# A helical minibinder against a bacterial DUF5615 protein

The starting design was a 68-residue minibinder that laid two helices against a bacterial DUF5615 domain-containing protein. All structures and binding effects here, however plausible, were computed rather than measured.

Target: MKFLADENFDNTIIRGLIRRNSNIDIIRVQDVGLSGKDDPTILAWAARENRILLTHDVATITRYAYERVVASQPMPGVIEISLDAAVGKVIEDIILLLECSSESELEGQIQYLPL

Starting binder: SLLRLKKLKARKKFAAAFKKELISEFQKLEAELVAAGGAVDPKEAREDFYDAMHKKHRRETREVLAKV

Predicted complex (target, then binder):
């Protein structure tokens, strides 16, 4: 599974994920020249690169993700993570999801964390 | 822990089912808009649809996890 972290995604979570699994494939929107791009552009890029989007946005991203699904456009997955969540719980949940899911299992789906 | 694994499995099963429901409910909305013959603004109706489905998804995810 490959991940794309939204521009405002908590870097503490990213660092903790890499510490738990040094082979995790996670990149940031700002690292690939997508800073300031709108949500449809980010979702289309994630789809082309087969990356699951990590975000704290609970409303706007969801609508665009749903639009892709109903239009039969690729949507590798979105994981929405509460800002109120304990970082350690979120890291455990993402690692569990990574370990227990097949490559394309999350296609067209939105997951809410923590569990 | 075993509880977290059970919650993950239940949530993944629900999310897969919800994807199918989303597509089916959107097809129903599109048929209703055609039948309305322009009496309903399609953009507003689709925005309301996505907002309602998002709220439904969050509520039902909580309900599914509470039963685990």
């Amino acid at each position: 599974m490959k991940f794309l972290a939204d521009e405002n995604f908590d870097n503490t979570i990213i660092r903790g994920l890499i510490r738990r699994n040094s082979n995790i494939d996670i990149i940031r929107v700002q690292d690939v020249g997508l800073s300031g791009k709108d949500d449809p552009t980010i979702l289309a890029w994630a789809a082309r690169e087969n990356r699951i989007l990590l975000t704290h946005d609970v409303a706007t991203i969801t609508r665009y993700a749903y639009e892709r699904v109903v239009a039969s456009q690729p949507m590798p997955g979105v994981i929405e993570i509460s800002l109120d969540a304990a970082v350690g719980k979120v890291i455990e949940d993402i690692i569990l999801l990574l370990e227990c899911s097949s490559e394309s299992e999350l296609e067209g789906q939105i997951q809410y964390l923590p569990l | 822990s075993l509880l977290r694994l059970k919650k993950l499995k239940a949530r993944k099963k629900f999310a897969a089912a919800f994807k199918k429901e989303l597509i089916s409910e959107f097809q129903k909305l599109e048929a209703e808009l055609v039948a309305a013959g322009g009496a309903v603004d399609p953009k507003e109706a689709r925005e309301d649809f996505y907002d309602a489905m998002h709220k439904k998804h969050r509520r039902e995810t909580r309900e599914v996890l509470a039963k685990v």

On binder helix 1, Arg4 paired with target Glu92 and Asp93, Leu8 filled a hydrophobic patch, and Lys12 reached target Glu105. Helix 2 set Tyr50 against target Tyr66, and His54, His57, Arg58 and Thr61 around target Tyr112.

## Helix 1 and the Arg63 edge of the target

With Arg4Tyr + Leu8Phe + Arg11His + Ala15Gly, predicted affinity fell sharply. No reliable pose emerged, although tyrosine could not have kept the salt bridges of binder Arg4.

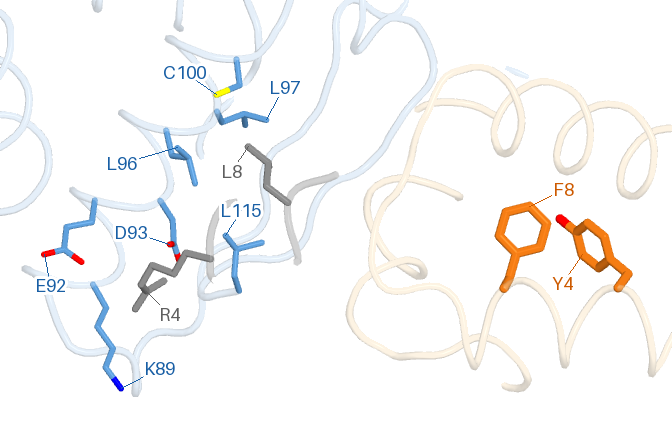
Leu8Phe and Arg4Tyr overlaid on the earlier pose near target Asp93 and Leu96, with old side chains gray, new ones orange and target residues blue. Here and below, any dashes link polar atoms that lie close in one sampled model; some don't hold up in repeat predictions, and the text doesn't count them.

Scored the Arg4Pro + Lys7Glu + Asp51Ser + Met53Asp design; predicted verdict, strongly detrimental. Its placement was uncertain. The edits removed charged partners of target Glu92, Asp93 and Arg63, and proline may have disturbed the helix.

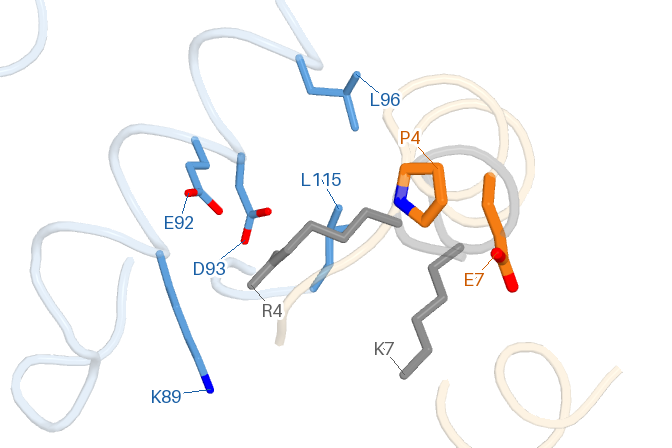
Arg4Pro and Lys7Glu overlaid on the earlier pose near target Glu92, Asp93 and Leu115.

The model suggested that Leu8Val + Ala16Met + Phe26Met + Glu47Ser left affinity lower. The shorter Val8 kept target Leu96, Leu97 and Leu115 but lost Cys100, while binder Ser47 gained a hydrogen bond to target Arg63. Thinner packing was one possible cause.

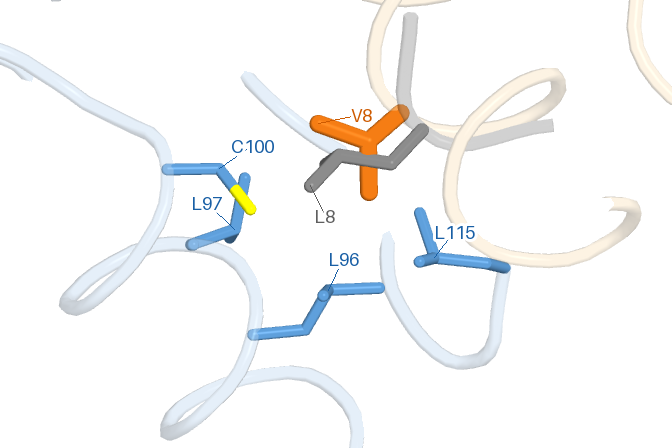
Leu8Val beside target Leu96, Leu97, Cys100 and Leu115.

With Arg11Gln + Ala16Thr + Tyr50Glu, predicted affinity rose, and this became the parent sequence. Gln11 kept the hydrogen bond to the backbone of target Tyr112, and binder Thr16 added one to target Gln109. Binder Glu50, however, lost target Tyr66 and sat near the like charge of target Glu67, so not every edit necessarily helped.

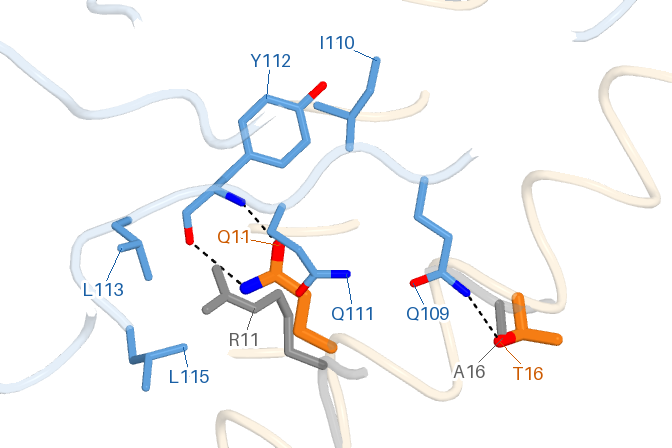
Arg11Gln and Ala16Thr beside target Gln109, Gln111 and Tyr112.

## Around target Glu105

Scored Lys12Ser + Lys19His; predicted verdict, detrimental. Lys12 had hydrogen-bonded to target Ser101 and the Cys100 backbone and formed a salt bridge with Glu105. Serine managed only a hydrogen bond to that glutamate. Binder His19 retained the old contacts, suggesting that lost reach and charge at position 12 mattered more.

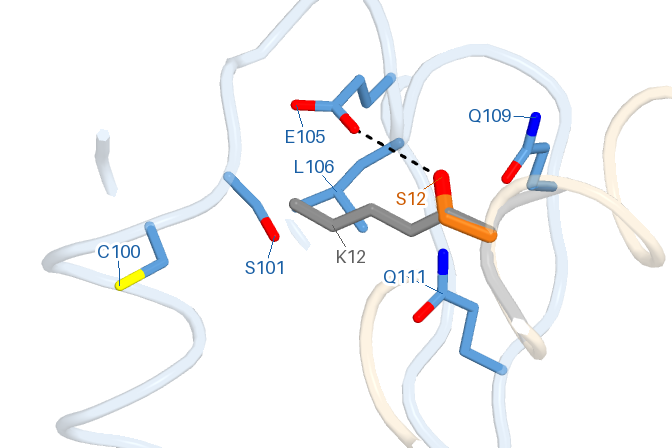
Lys12Ser near target Cys100, Ser101 and Glu105.

The model suggested that Gln11Leu + Lys12Thr left affinity far lower. Leucine could not hydrogen-bond to the backbone of target Tyr112, and threonine merely rested against target Glu105. Losing neighboring polar anchors together probably explained the drop.

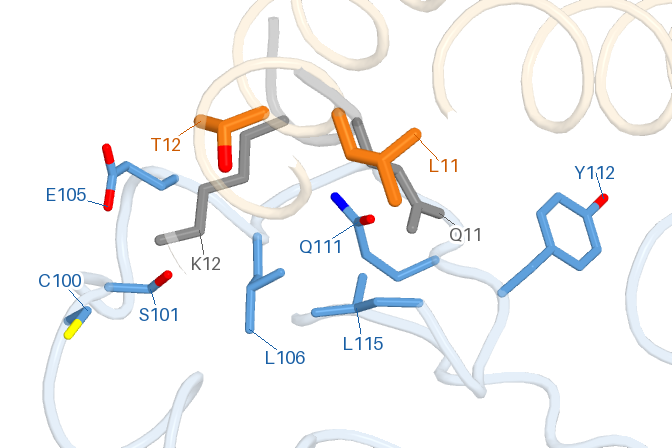
Lys12Thr and Gln11Leu near target Glu105, Gln111 and Tyr112.

## The target's acidic patch and tyrosines

With Arg4Val + Gln11Tyr + Ile23Leu + His57Met, computed affinity fell steeply. No dependable pose was available to explain it. In the parent sequence, Arg4, Gln11 and His57 had all made polar contacts, the last with target Tyr66.

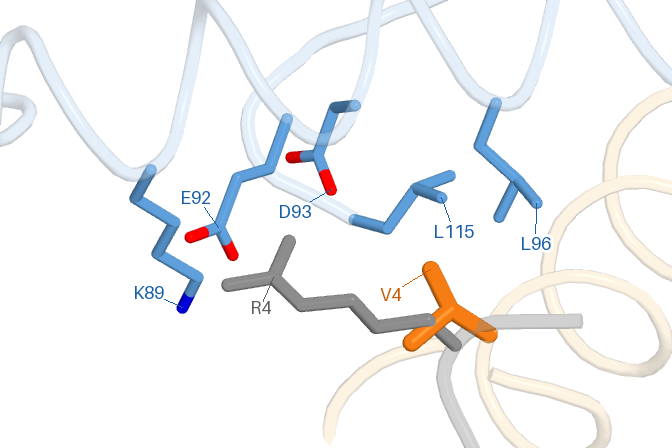
Arg4Val overlaid on the earlier pose near target Glu92 and Asp93.

Scored Arg4Gln + Lys12Asn + Glu50Tyr + His57Gln; predicted verdict, strongly detrimental. The binder could not be placed with confidence. Removing the positive charges facing target Glu92, Asp93 and Glu105 was a plausible cause, but no edit was isolated.

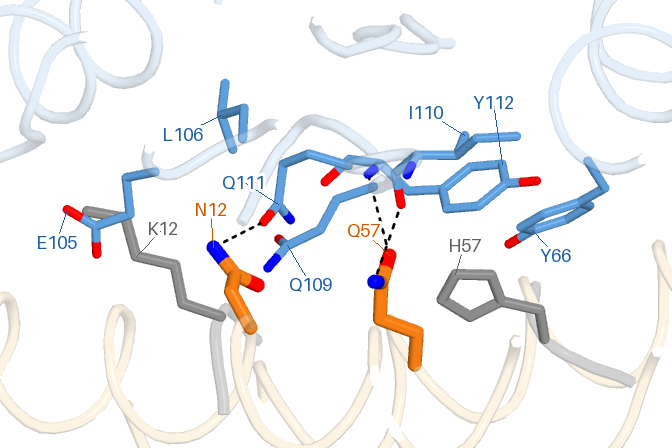
Lys12Asn and His57Gln with target Tyr66, Glu105 and Tyr112.

The model suggested that Lys12Glu + Glu47Leu + His57Phe left affinity much lower. The pose was unresolved, but Glu12 would be expected to repel target Glu105, and phenylalanine lacked histidine's means of hydrogen-bonding to target Tyr66.

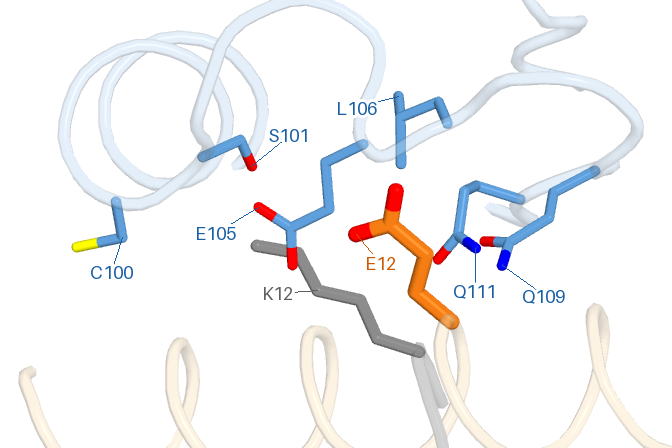
Lys12Glu overlaid on the earlier pose near target Ser101 and Glu105.

With Arg4Gln + Glu50Leu + His54Gly + His57Gln, predicted affinity dropped heavily. The new geometry was unreliable. His54 had contacted target Val58, Thr62 and Tyr66, and glycine may have both emptied that space and loosened helix 2.

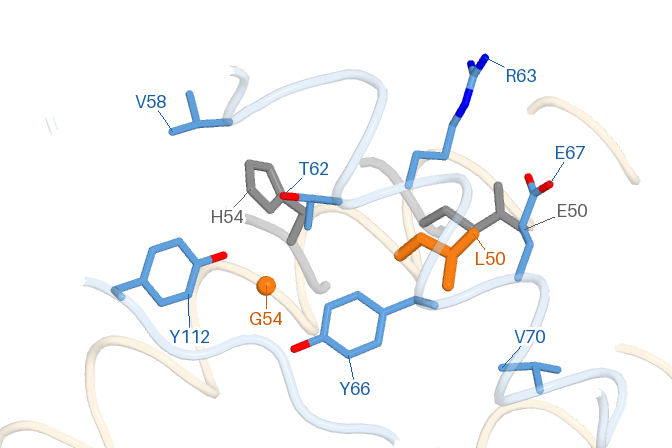
His54Gly and Glu50Leu with target Val58, Thr62, Arg63 and Tyr66.

Scored Arg4Pro + Gln11Ile + Phe26Leu + His57Ser; predicted verdict, strongly detrimental. Pro4 lost the salt bridges, Ile11 lost the backbone hydrogen bond, and Ser57 scarcely reached target Tyr66 and Tyr112. Binder Leu26 still met target Val70, so the lost polar contacts seemed the likelier cause.

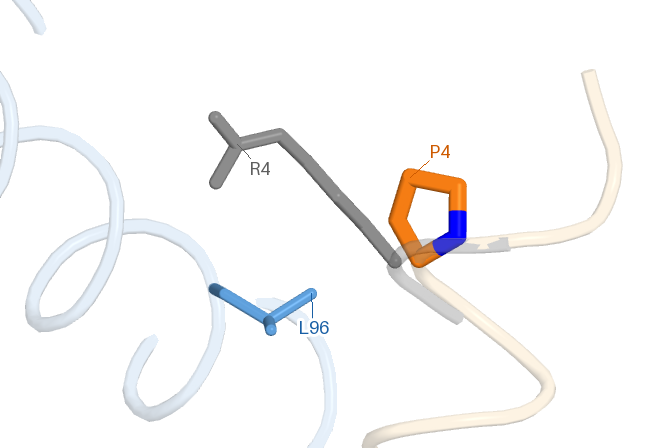
Arg4Pro near target Leu96, with the old binder overlaid on the new pose.

## The target helix bearing Tyr66 and Val69

The model suggested that Thr16Ala + Glu50Tyr left affinity higher, and both edits were carried forward. Tyr50 regained target Tyr66 and removed the negative charge beside target Glu67, apparently outweighing the lost hydrogen bond from binder Thr16. The new parent sequence differed from the start only by Arg11Gln, which isolated that edit as favorable, although the contacts did not show why.

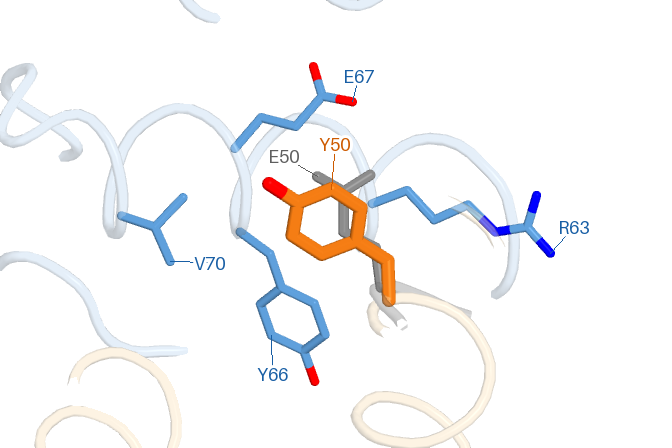
Glu50Tyr beside target Arg63, Tyr66, Glu67 and Val70.

With Ala16Leu + Ile23Met, predicted affinity stayed about where it was, and neither edit was kept. Leu16 only grazed target Gln109, as alanine had, and methionine took over isoleucine's hydrophobic contact with target Val69.

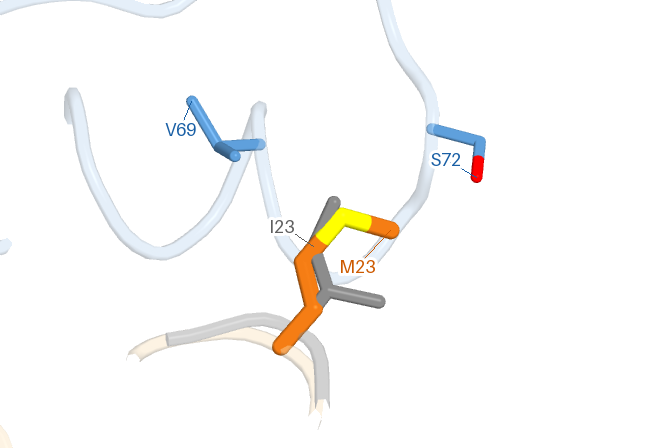
Ile23Met near target Val69 and Ser72.

## Target Tyr112, Leu115 and the flanking surfaces

Scored Met53Phe + Arg58His + Thr61Asn; predicted verdict, inconsequential. Phe53 remained peripheral, while His58 and Asn61 still lay against target Tyr112, suggesting a contact that tolerated varied side chains. The parent sequence stood.

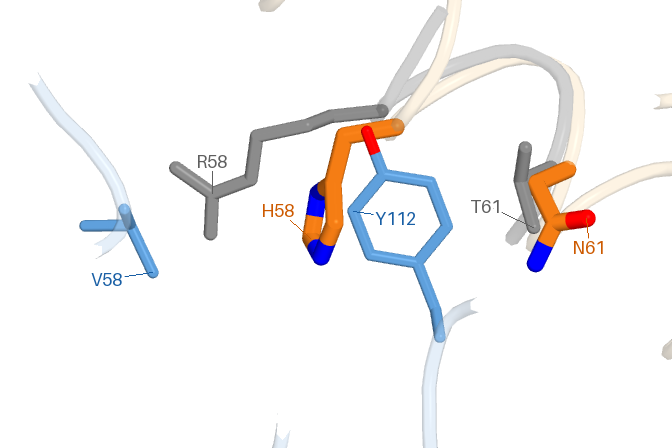
Arg58His and Thr61Asn near target Val58 and Tyr112.

The model suggested that Met53Leu + Leu65Trp left affinity roughly unchanged. Trp65 reached target Tyr112 as well as Leu115, but binder Phe18 lost target Tyr66. The extra bulk brought no evident net benefit, and the edits were dropped.

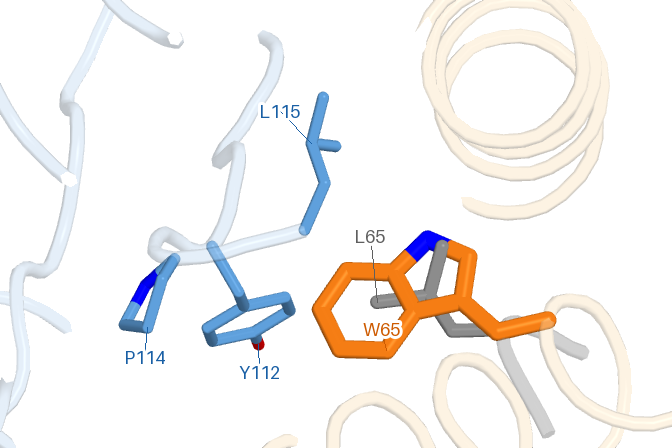
Leu65Trp beside target Tyr112, Pro114 and Leu115.

With Phe18Trp + Lys19Asn, predicted affinity fell sharply. Without a trustworthy pose, the reasons stayed tentative. Tryptophan may have crowded target Tyr66, and asparagine may have been too short to replace lysine's hydrogen bond to the backbone of target Glu107.

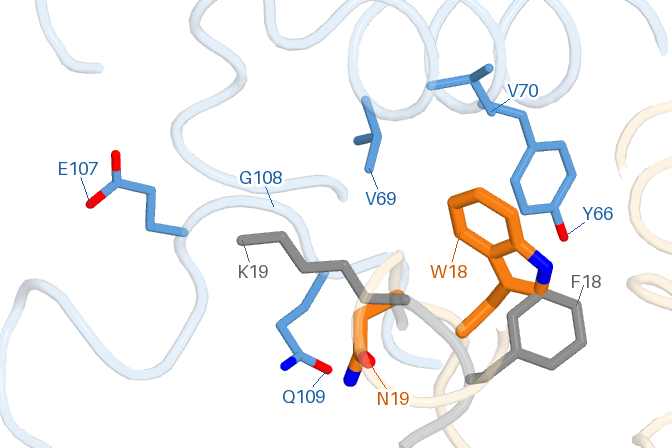
Phe18Trp and Lys19Asn with target Tyr66, Val69 and Glu107.

Scored Arg4Lys + Leu5Ser + His57Gln + Arg58Val; predicted verdict, beneficial, and all four were kept. Lys4 held the salt bridge to target Asp93 and lay against target Leu115, while binder Ser5 gave up target Cys100. Binder Gln57 kept the hydrogen bond to target Tyr66 and added one to the backbone of target Ile110, and binder Val58 still covered target Tyr112. No edit could be credited alone. His57Gln had also appeared in two much poorer designs, both lacking a positive charge at position 4.

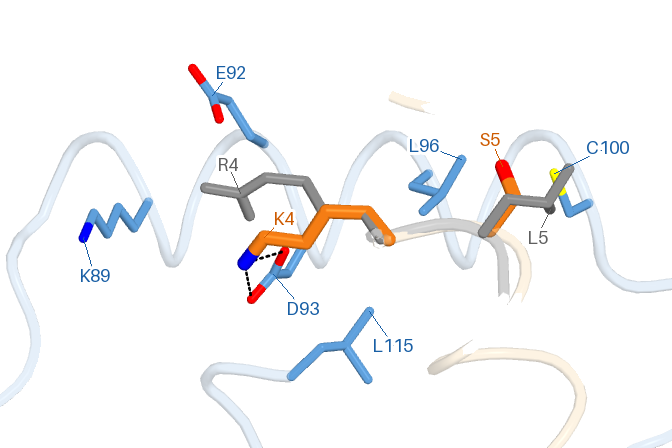
Arg4Lys and Leu5Ser near target Asp93, Leu96, Cys100 and Leu115.

## The whole interface

This last design was the best overall, with a confidently modelled interface and predicted binding far better than the start. It carried Arg4Lys + Leu5Ser + Arg11Gln + His57Gln + Arg58Val.

Final binder: SLLKSKKLKAQKKFAAAFKKELISEFQKLEAELVAAGGAVDPKEAREDFYDAMHKKQVRETREVLAKV

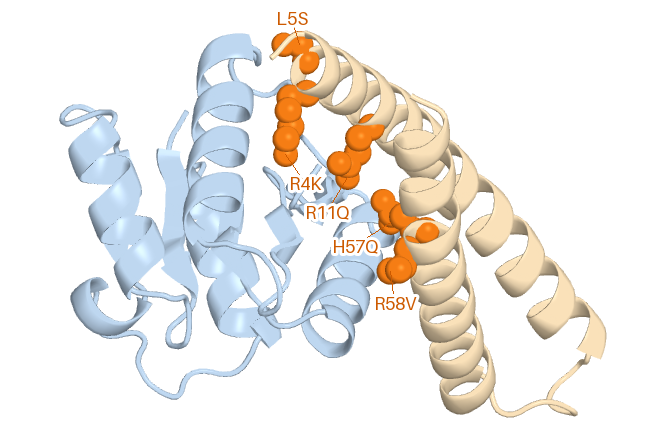
The final complex, with the target pale blue, the binder pale orange and side chains that differ from the start as orange spheres.

On binder helix 1, the predictions favored long, positive side chains at positions 4 and 12, facing target Asp93 and Glu105. Between them, they favored leucine at 8 in the hydrophobic patch and glutamine at 11 against the backbone of target Tyr112. Binder Phe18, Lys19, Leu22, Ile23 and Phe26 covered the surface around target Tyr66, Val69 and Val70.

On helix 2, they favored tyrosine at 50, histidine at 54, and glutamine or histidine at 57 to hydrogen-bond with target Tyr66. Binder positions 16, 23, 53, 58, 61 and 65 tolerated some change.

Since edits came in groups, the cautions were inferences. The predictions argued against losing the positive charge at 4 or 12, putting hydrophobic residues at 11, introducing proline or glycine into the helices, and combining Phe18Trp with Lys19Asn.